# Designing a minibinder against HypA

The target is HypA from Geomonas, a maturation factor that helps deliver nickel to hydrogenases. The binding site is a largely helical surface on which nonpolar side chains lie among threonines and glutamates.

Target sequence: MHEITLVTGLFEIINEQVAAQGIESISKVRLKVGELAAVEPMTLAACFEVVAEGTVAQGAQLEIEEVPLTGRCRGCGERFRIENFSFICPACGGGDVEMTGGRELYLESLEAKMTPPGIPSSSGRRDVDGGVEDMSNLDMQRRPNEATT

Starting binder, 83 residues: DAALDAFRRAARALERRGGGSFNSPIFRRLLRRLRRAPPSVRERAVEPATAIVEVVEDGDDDDDETLEELFLILIKLIFQLQQ

The two are predicted to dock like this:
């Protein structure tokens, strides 16, 4: 997974929200990123800073919540952190493990400034449900060769 | 400066390509940062920037994925991040 690809997909969502809600500026962007996404936070933040430049999100704080890879043993029911991608139950040694967390990849919220009060509107902080988890399944790795057609 | 020439060529190639996620405006943001970077960073950036020109001018297949990788290499160089 390339961090720059995640950020460009994130900005597709952000741009839709900016247009739909009349956002003037974004001060904070909160992401949930599961351990399975294998994302380096400092690299993701660097990509975000570059892509945000010159946009309403320029200078915004990027908050990344990392969600650990977790599982549950189907054999004995033990819940545990999956370490080093080892799908082995630490209680019984069984290998039948259900993944229960760590796949998250979505925009949790934006903190934004809206249209001024001269046109009556609900202004202030708005929570915008993210589609970033869906963007982990974007066709980034399946983009068709447009030149072949 | 060979580095700056490579960067300008890459920017022009991306402008002629037009759309896509990895476009000339994003590259020009990288270019502004590269101009302020230490000479050693600029020298290391020549190869990936030249590769962008080659991919854009010759690419018939997986050029978006290759461009993604090349942009990420440049970002890591600019921010001095480990691979």
């Amino acid at each position: 997974m390339h961090e720059i690809t995640l950020v460009t997909g994130l900005f597709e969502i952000i741009n839709e929200q900016v247009a739909a809600q009349g956002i003037e500026s974004i001060s904070k962007v909160r992401l949930k990123v599961g351990e399975l996404a294998a994302v380096e936070p400092m690299t993701l933040a660097a990509c975000f800073e570059v892509v945000a430049e010159g946009t309403v999100a320029q200078g915004a704080q990027l908050e990344i919540e990392e969600v650990p890879l977790t599982g549950r043993c189907r054999g004995c029911g033990e819940r545990f952190r999956i370490e080093n991608f080892s799908f082995i139950c630490p209680a019984c040694g069984g290998g039948d493990v259900e993944m229960t967390g760590g796949r998250e990849l979505y925009l949790e919220s934006l903190e934004a400034k809206m249209t001024p009060p001269g046109i009556p509107s609900s202004s202030g902080r708005r929570d915008v449900d993210g589609g970033v988890e869906d963007m982990s399944n974007l066709d980034m790795q399946r983009r068709p060769n447009e030149a072949t057609t | 400066d060979a580095a700056l020439d490579a960067f300008r060529r890459a920017a022009r190639a991306l402008e002629r390509r037009g759309g896509g996620s990895f476009n000339s405006p994003i590259f020009r943001r990288l270019l502004r940062r590269l101009r302020r970077a230490p000479p050693s960073v600029r020298e290391r950036a020549v190869e990936p920037a030249t590769a962008i020109v080659e991919v854009v001018e010759d690419g018939d297949d997986d050029d978006d994925e290759t461009l993604e990788e090349l942009f990420l290499i440049l970002i890591k160089l600019i921010f001095q991040l480990q691979q």

All structures and binding effects described here are predicted by computation, and none is measured in the laboratory.

The starting binder meets the target mainly through its helices 2 and 4. On helix 2, F22 touches the target's I4, R29 and L30 lie against its V50, and R32 and R33 form salt bridges with its E53, with R33 also pairing with E49. On helix 4, E68 and E69 meet the target's H2, while I75 and F79 cover the region around its A46. Each mutant is made from the running best, initially this starting design, and is compared with it.

## Mutant 1: S21E

The S21E variant is predicted to bind the target about as well as the starting design. Binder residue 21 sits in a loop, where serine only grazes the target's T8 and R143. Glutamate brings a negative charge near the target's E12, while elsewhere the binder's F71 gains contact with the target's I4.

Like charges repel, but an exposed loop may let them stay far enough apart to cost little. The starting design remains the running best.

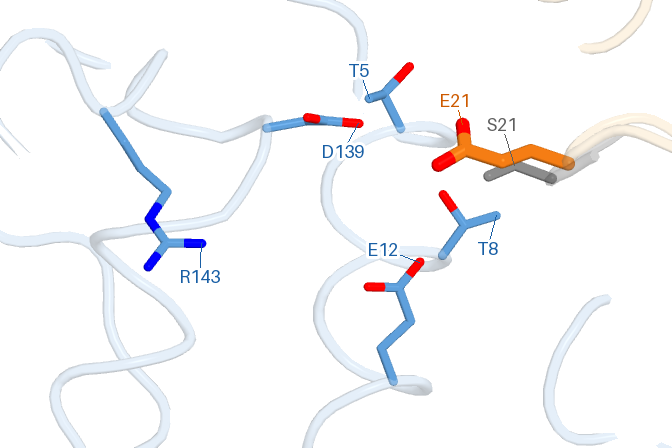
S21E with the target's T8, E12 and R143, showing the old side chain in gray, the new one in orange and target residues in blue. Here and below, any dashes link polar atoms that lie close in one sampled model; a bond that most other predictions lack is treated as absent in the text.

## Mutant 2: Q82P

If Q82P is made, binding to the target is predicted to improve greatly. This position lies in the loop at the binder's C terminus, and neither glutamine nor proline keeps a steady contact with the target.

The contacts therefore do not explain the gain. Proline restricts backbone rotation and might steady the tail beside the binder's L81, which does touch the target, but this is conjecture. Q82P is carried forward in the new running best.

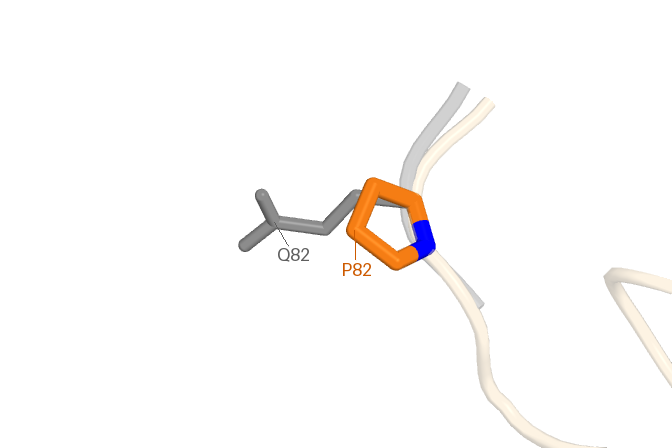
Q82P on the binder, with no target residue near enough to be drawn.

## Mutant 3: F79Y

The binder with F79Y is expected to match the running best. On binder helix 4, phenylalanine rests against the target's A46, E49 and V50. Tyrosine preserves these contacts and adds a hydrogen bond to E49. The binder's R33 also gains contact with the target's V50, while its I75 loses the target's I4.

The shared aromatic ring seems to do the useful work. An exposed glutamate already bonds well to water, so a new hydroxyl partner need not bring a net benefit. F79 is retained.

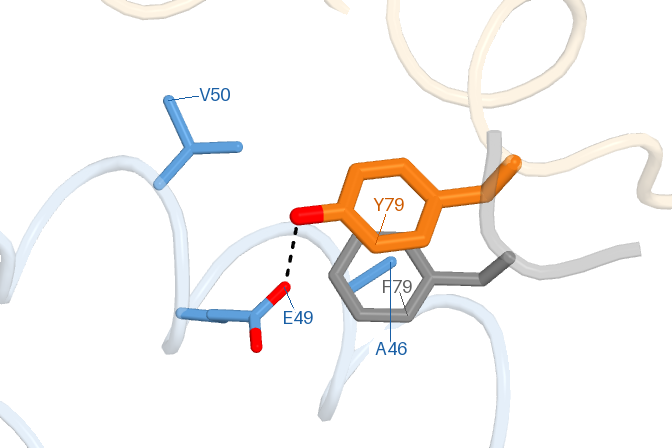
F79Y beside the target's A46, E49 and V50.

## Mutant 4: R33E

After R33E, the binder is predicted to bind more loosely. Arginine at this helix 2 position forms salt bridges with the target's E49 and E53. Glutamate removes both and places its own negative charge close to E49. The binder's R29 also shifts, trading a hydrogen bond to the backbone of the target's V51 for one to the backbone of E49.

Replacing attraction with repulsion is the probable cause, suggesting that this acidic patch favors a positive partner. The mutation is discarded.

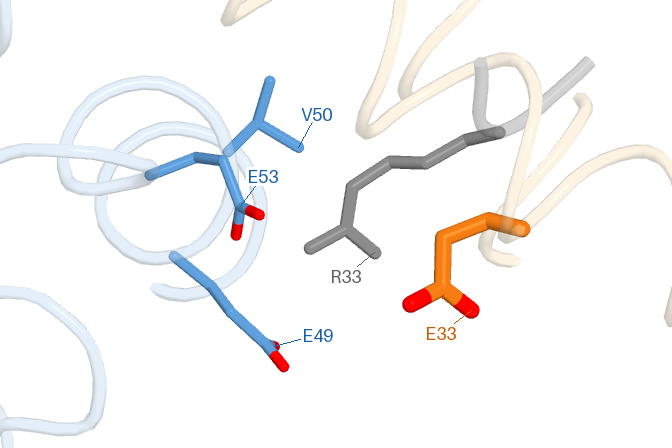
R33E facing the target's E49, V50 and E53.

## Mutant 5: R29Y and K76H

After R29Y and K76H, the binder is predicted to hold the target far more loosely than the running best does. R29, on binder helix 2, lies against the target's V50 and donates hydrogen bonds to the backbone of V51 and E53. Tyrosine contacts the target's E49, V50 and E53 and bonds to E49, but gives up those backbone bonds. The binder's R33 loses its salt bridge to E53 as well.

On binder helix 4, K76 rests against the target's T43, which histidine scarcely reaches. Both mutations remove positive charge opposite an acidic surface, and this mutant alone cannot apportion the loss between them. Neither is kept.

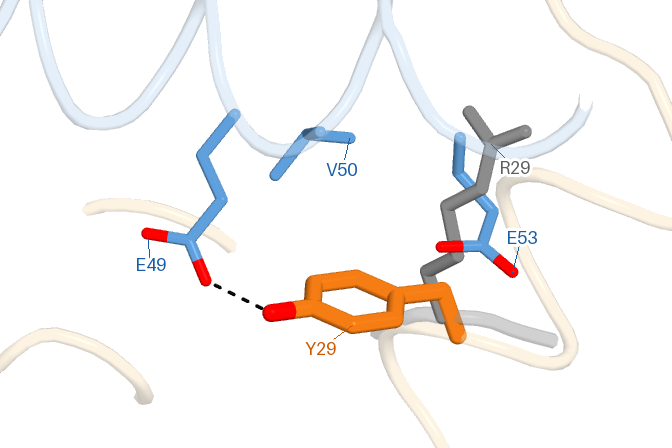
R29Y near the target's E49, V50 and E53, with the old binder superimposed on the new pose.

## Mutant 6: L30F

The L30F variant is predicted to bind the target much worse. Leucine and phenylalanine both touch the target's V50 from binder helix 2, and the only contact lost is between the binder's I75 and the target's I4.

So small a change in contacts does not account for so large an effect. One possibility is that the larger, rigid ring fits poorly and disturbs how the binder's helices sit together. L30 stays.

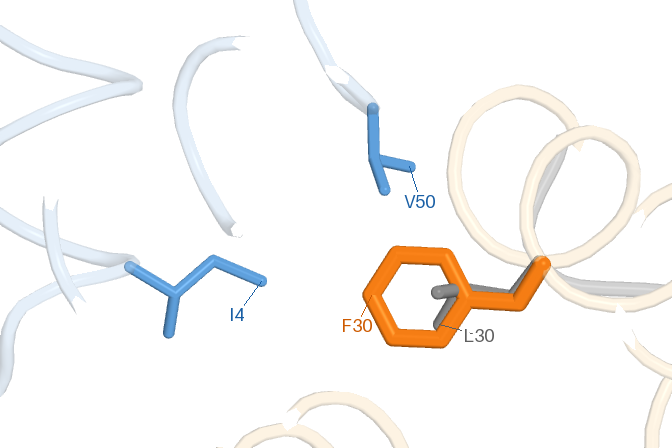
L30F with the target's I4 and V50.

## Mutant 7: R29K

If R29K is made, binding is expected to improve. Lysine preserves arginine's contact with the target's V50 and its hydrogen bonds to the backbone of V51 and E53, and it also lies against E53. On binder helix 4, E68 and L72 gain contact with the target's I4 as I75 loses it, and K76 forms a salt bridge with the target's E40.

Backbone carbonyls at the end of a helix are good partners for a positive group. Lysine's compact tip may serve them while letting the rest of the binder settle more comfortably. R29K joins Q82P in the running best.

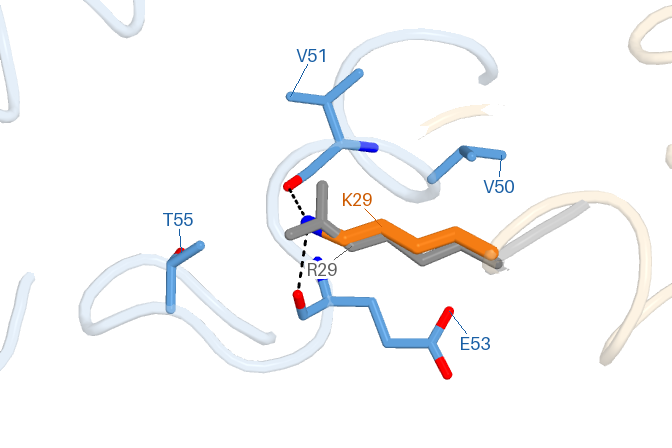
R29K among the target's V50, V51, E53 and T55.

## Mutant 8: K76R

The binder with K76R is expected to perform about as well as the running best. Lysine, on binder helix 4, pairs with the target's E40 and touches T43. Arginine keeps the charge but makes no such salt bridge, and only brushes the target's E3 and T43.

The E40 bridge thus appears dispensable, at least while a positive charge remains nearby. The running best keeps K76.

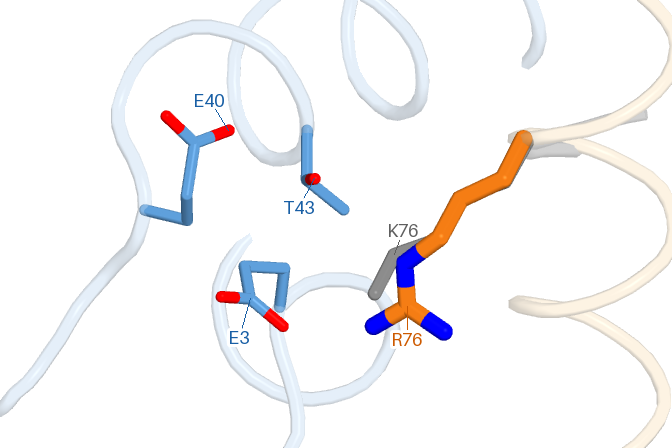
K76R near the target's E3, E40 and T43.

## Mutant 9: E68H and L72V

After E68H and L72V, the binder is predicted to bind tighter. The two positions lie a turn apart on binder helix 4, facing the target's N terminus. E68 touches the target's H2 and I4 and hydrogen-bonds to H2 and T5. Histidine lies against H2, I4 and T5, keeping the bond to T5. Valine at 72 retains leucine's contact with I4 but no longer reaches H2.

On binder helix 2, F22 moves from the target's I4 to its T8 and E12, and I26 gains contact with I4. A ring that can also hydrogen-bond, paired with a smaller neighbor, may fit this surface more closely, although neither mutation can be credited separately. Both enter the running best.

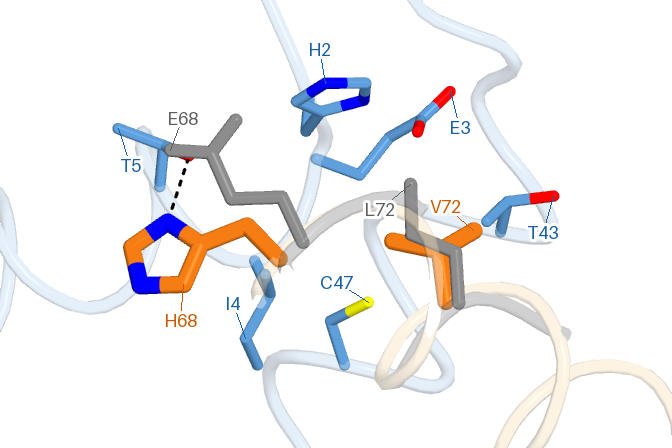
E68H and L72V with the target's H2, I4, T5 and their neighbors.

## Mutant 10: E69Q and L81I

After E69Q and L81I, the binder is predicted to grip the target far more loosely than the running best does. E69, on binder helix 4, touches the target's H2, whereas glutamine has no lasting contact. In the binder's terminal loop, isoleucine at 81 meets the target's M42 just as leucine does. The binder's F22 slips back from the target's T8 and E12 to I4.

Both substitutions look conservative, yet one removes a charge and the other moves a branch next to the backbone. Either could be responsible, and neither is retained.

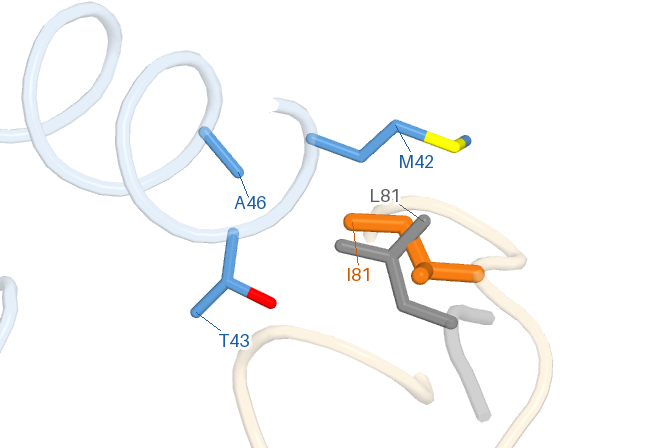
L81I beside the target's M42, T43 and A46.

## Mutant 11: E65Y and F79M

The variant with E65Y and F79M is predicted to bind the target much worse. Both positions belong to binder helix 4. E65 makes a hydrogen bond involving the backbone with the target's H2, which tyrosine replaces with simple contact. Methionine at 79 still touches the target's A46 and E49 but misses V50. The binder's H68 also loses the target's I4, and its F22 leaves T8 and E12.

A flexible methionine may cover the patch less well than a ring, but the lost bond at H2 could matter too. The running best is unchanged.

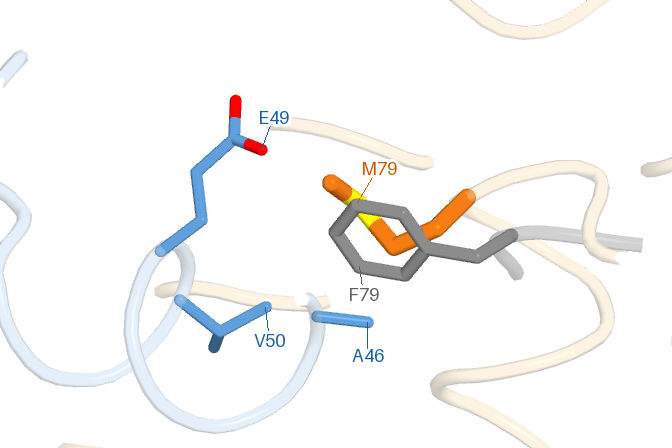
F79M with the target's A46, E49 and V50.

## Mutant 12: V72M

If V72M is made, binding is predicted to be severely compromised. From binder helix 4, valine touches only the target's I4, while methionine extends to E3 and C47 as well. Meanwhile, the binder's I26 loses the target's I4, F22 loses E12 and regains I4, and R33 exchanges its contact with V50 for one with E49.

Reaching more of the target does not guarantee a better fit. The longer side chain may crowd the space around I4 and displace binder helix 2. V72 stays.

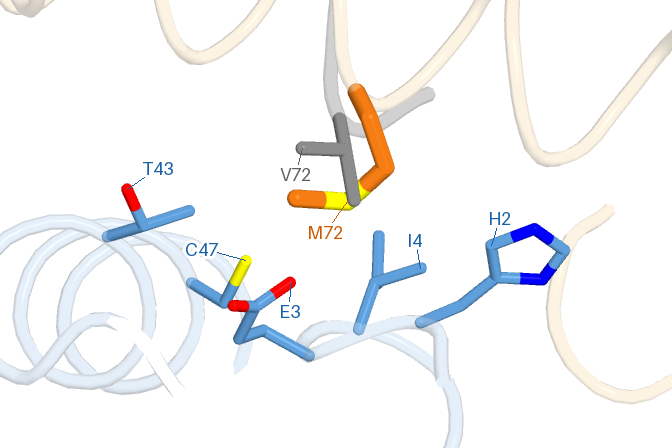
V72M amid the target's E3, I4, C47 and nearby residues.

## Mutant 13: I26L and H68V

The binder with I26L and H68V is expected to underperform the running best. On binder helix 2, I26 spans the target's I4 and V51, whereas leucine only skims V50 and V51. On helix 4, valine at 68 keeps contact with the target's H2 but loses I4 and T5, including the hydrogen bond to T5. The bond between the binder's E65 and the target's H2 also disappears.

Each mutation uncovers part of the target's I4, which plausibly contributes, though their effects cannot be separated. Both are discarded.

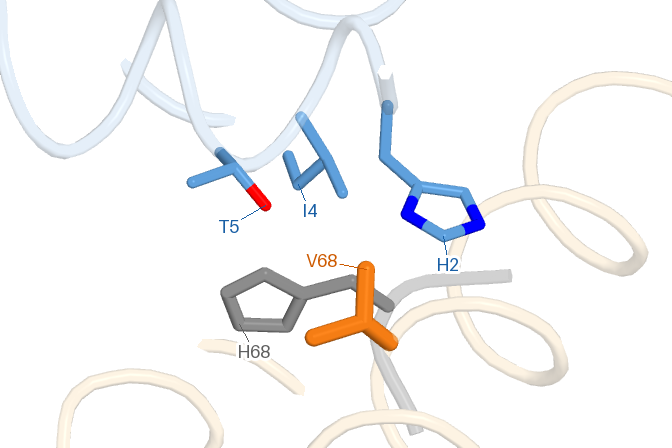
H68V opposite the target's H2, I4 and T5.

## Mutant 14: K29W

After K29W, the binder is expected to bind much more loosely. Tryptophan on binder helix 2 still lies against the target's V50 and E53 and hydrogen-bonds to E53, but it does not reproduce lysine's bonds to the backbone of V51 and E53. The binder's R33 also loses contact with the target's V50, and H68 draws back from T5.

A bulky, neutral ring seems a poor substitute for a flexible chain that brings positive charge to these carbonyls. K29 is retained.

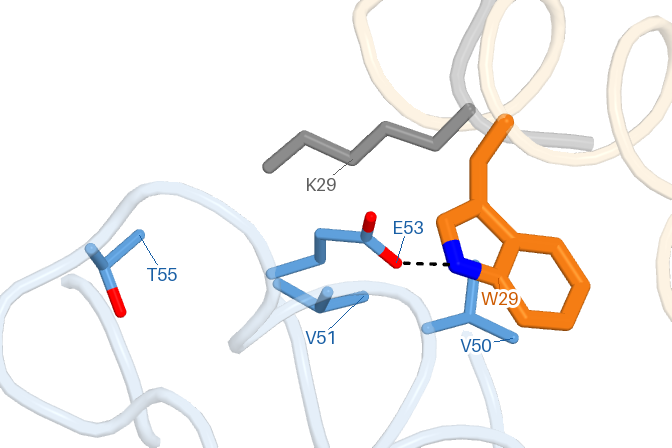
K29W with the target's V50, V51, E53 and T55.

## Mutant 15: K29Y

After K29Y, the binder is predicted to hold on far less tightly than the running best does. As in mutant 5, tyrosine contacts the target's E49, V50 and E53 and bonds to E49, abandoning the backbone of V51 and E53. The binder's I26 loses the target's I4, and its R33 loses V50.

Here tyrosine is the only change, so it suffices for a large predicted loss. The results at binder position 29 together point to a need for a flexible, positive hydrogen-bond donor. Lysine stays.

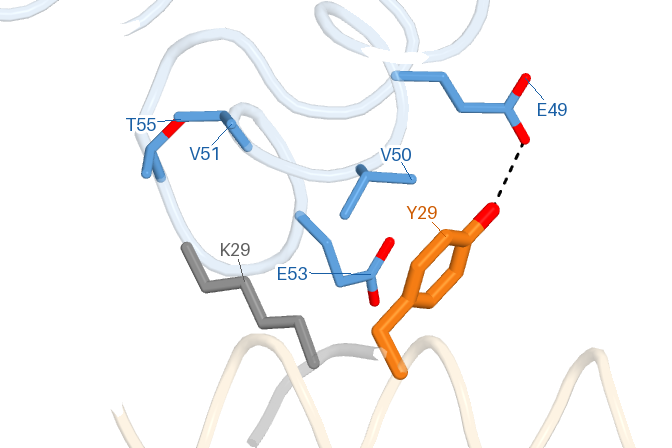
K29Y with the target's E49, V50, V51, E53 and T55.

## Mutant 16: L30D and R33L

The variant with L30D and R33L is predicted to bind the target much worse. In the running best, both helix 2 residues touch the target's V50, and R33 forms salt bridges with E49 and E53. The mutant cannot be placed on the target reliably, so its contacts are unknown.

Chemically, aspartate puts a negative charge where a nonpolar contact is needed, and leucine removes a partner for the target's glutamates. Either or both could explain the result, and neither is kept.

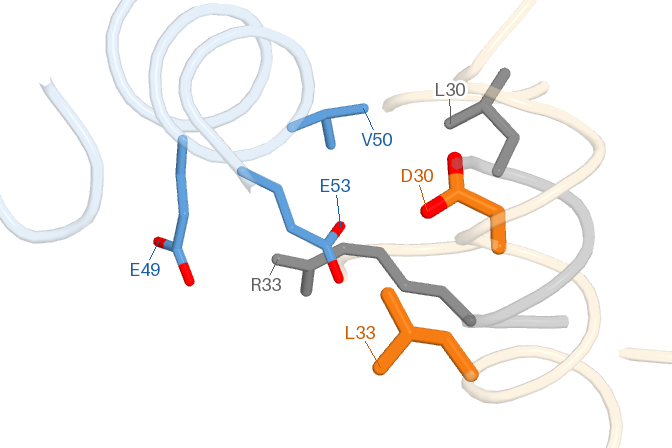
L30D and R33L near the target's E49, V50 and E53, with the mutant superimposed on the earlier design's pose.

## The final design

The best design overall is mutant 9, which carries R29K, E68H, L72V and Q82P. It is predicted to bind far better than the starting design, and its interface is modelled with confidence.

Final sequence: DAALDAFRRAARALERRGGGSFNSPIFRKLLRRLRRAPPSVRERAVEPATAIVEVVEDGDDDDDETLHELFVILIKLIFQLPQ

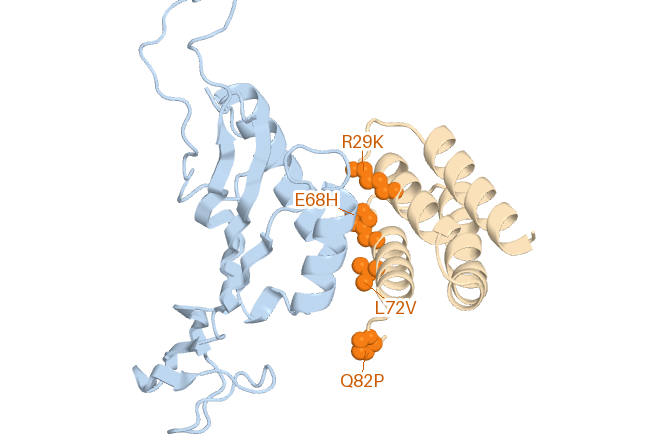
The final complex, with the target in pale blue, the binder in pale orange and the side chains that differ from the start as orange spheres.

## What the target wants from a binder

At the target's acidic patch, the predictions favor positive side chains. Lysine at binder position 29 bonds to the backbone of the target's V51 and E53, while R32 pairs with E53 and R33 with both E49 and E53. Aromatic rings at 29 and a negative charge at 33 are best avoided.

Around the target's A46, C47 and V50, they favor closely fitted nonpolar groups: the binder's L30, I75 and an aromatic ring at 79, either phenylalanine or tyrosine. Phenylalanine at 30 is strongly disfavored.

At the target's N terminus, the favored arrangement surrounds I4 with the binder's I26, H68, F71 and V72. H68 also bonds to the target's T5, and the binder's E65 and E69 meet H2. Much of this evidence comes from paired mutations, but methionine at 72 is disfavored on its own.

At the margins, the binder tolerates glutamate at 21 and arginine at 76, and the predictions strongly favor proline at 82 although it makes no steady contact. Throughout the interface, they favor matched charge and shape over added bulk.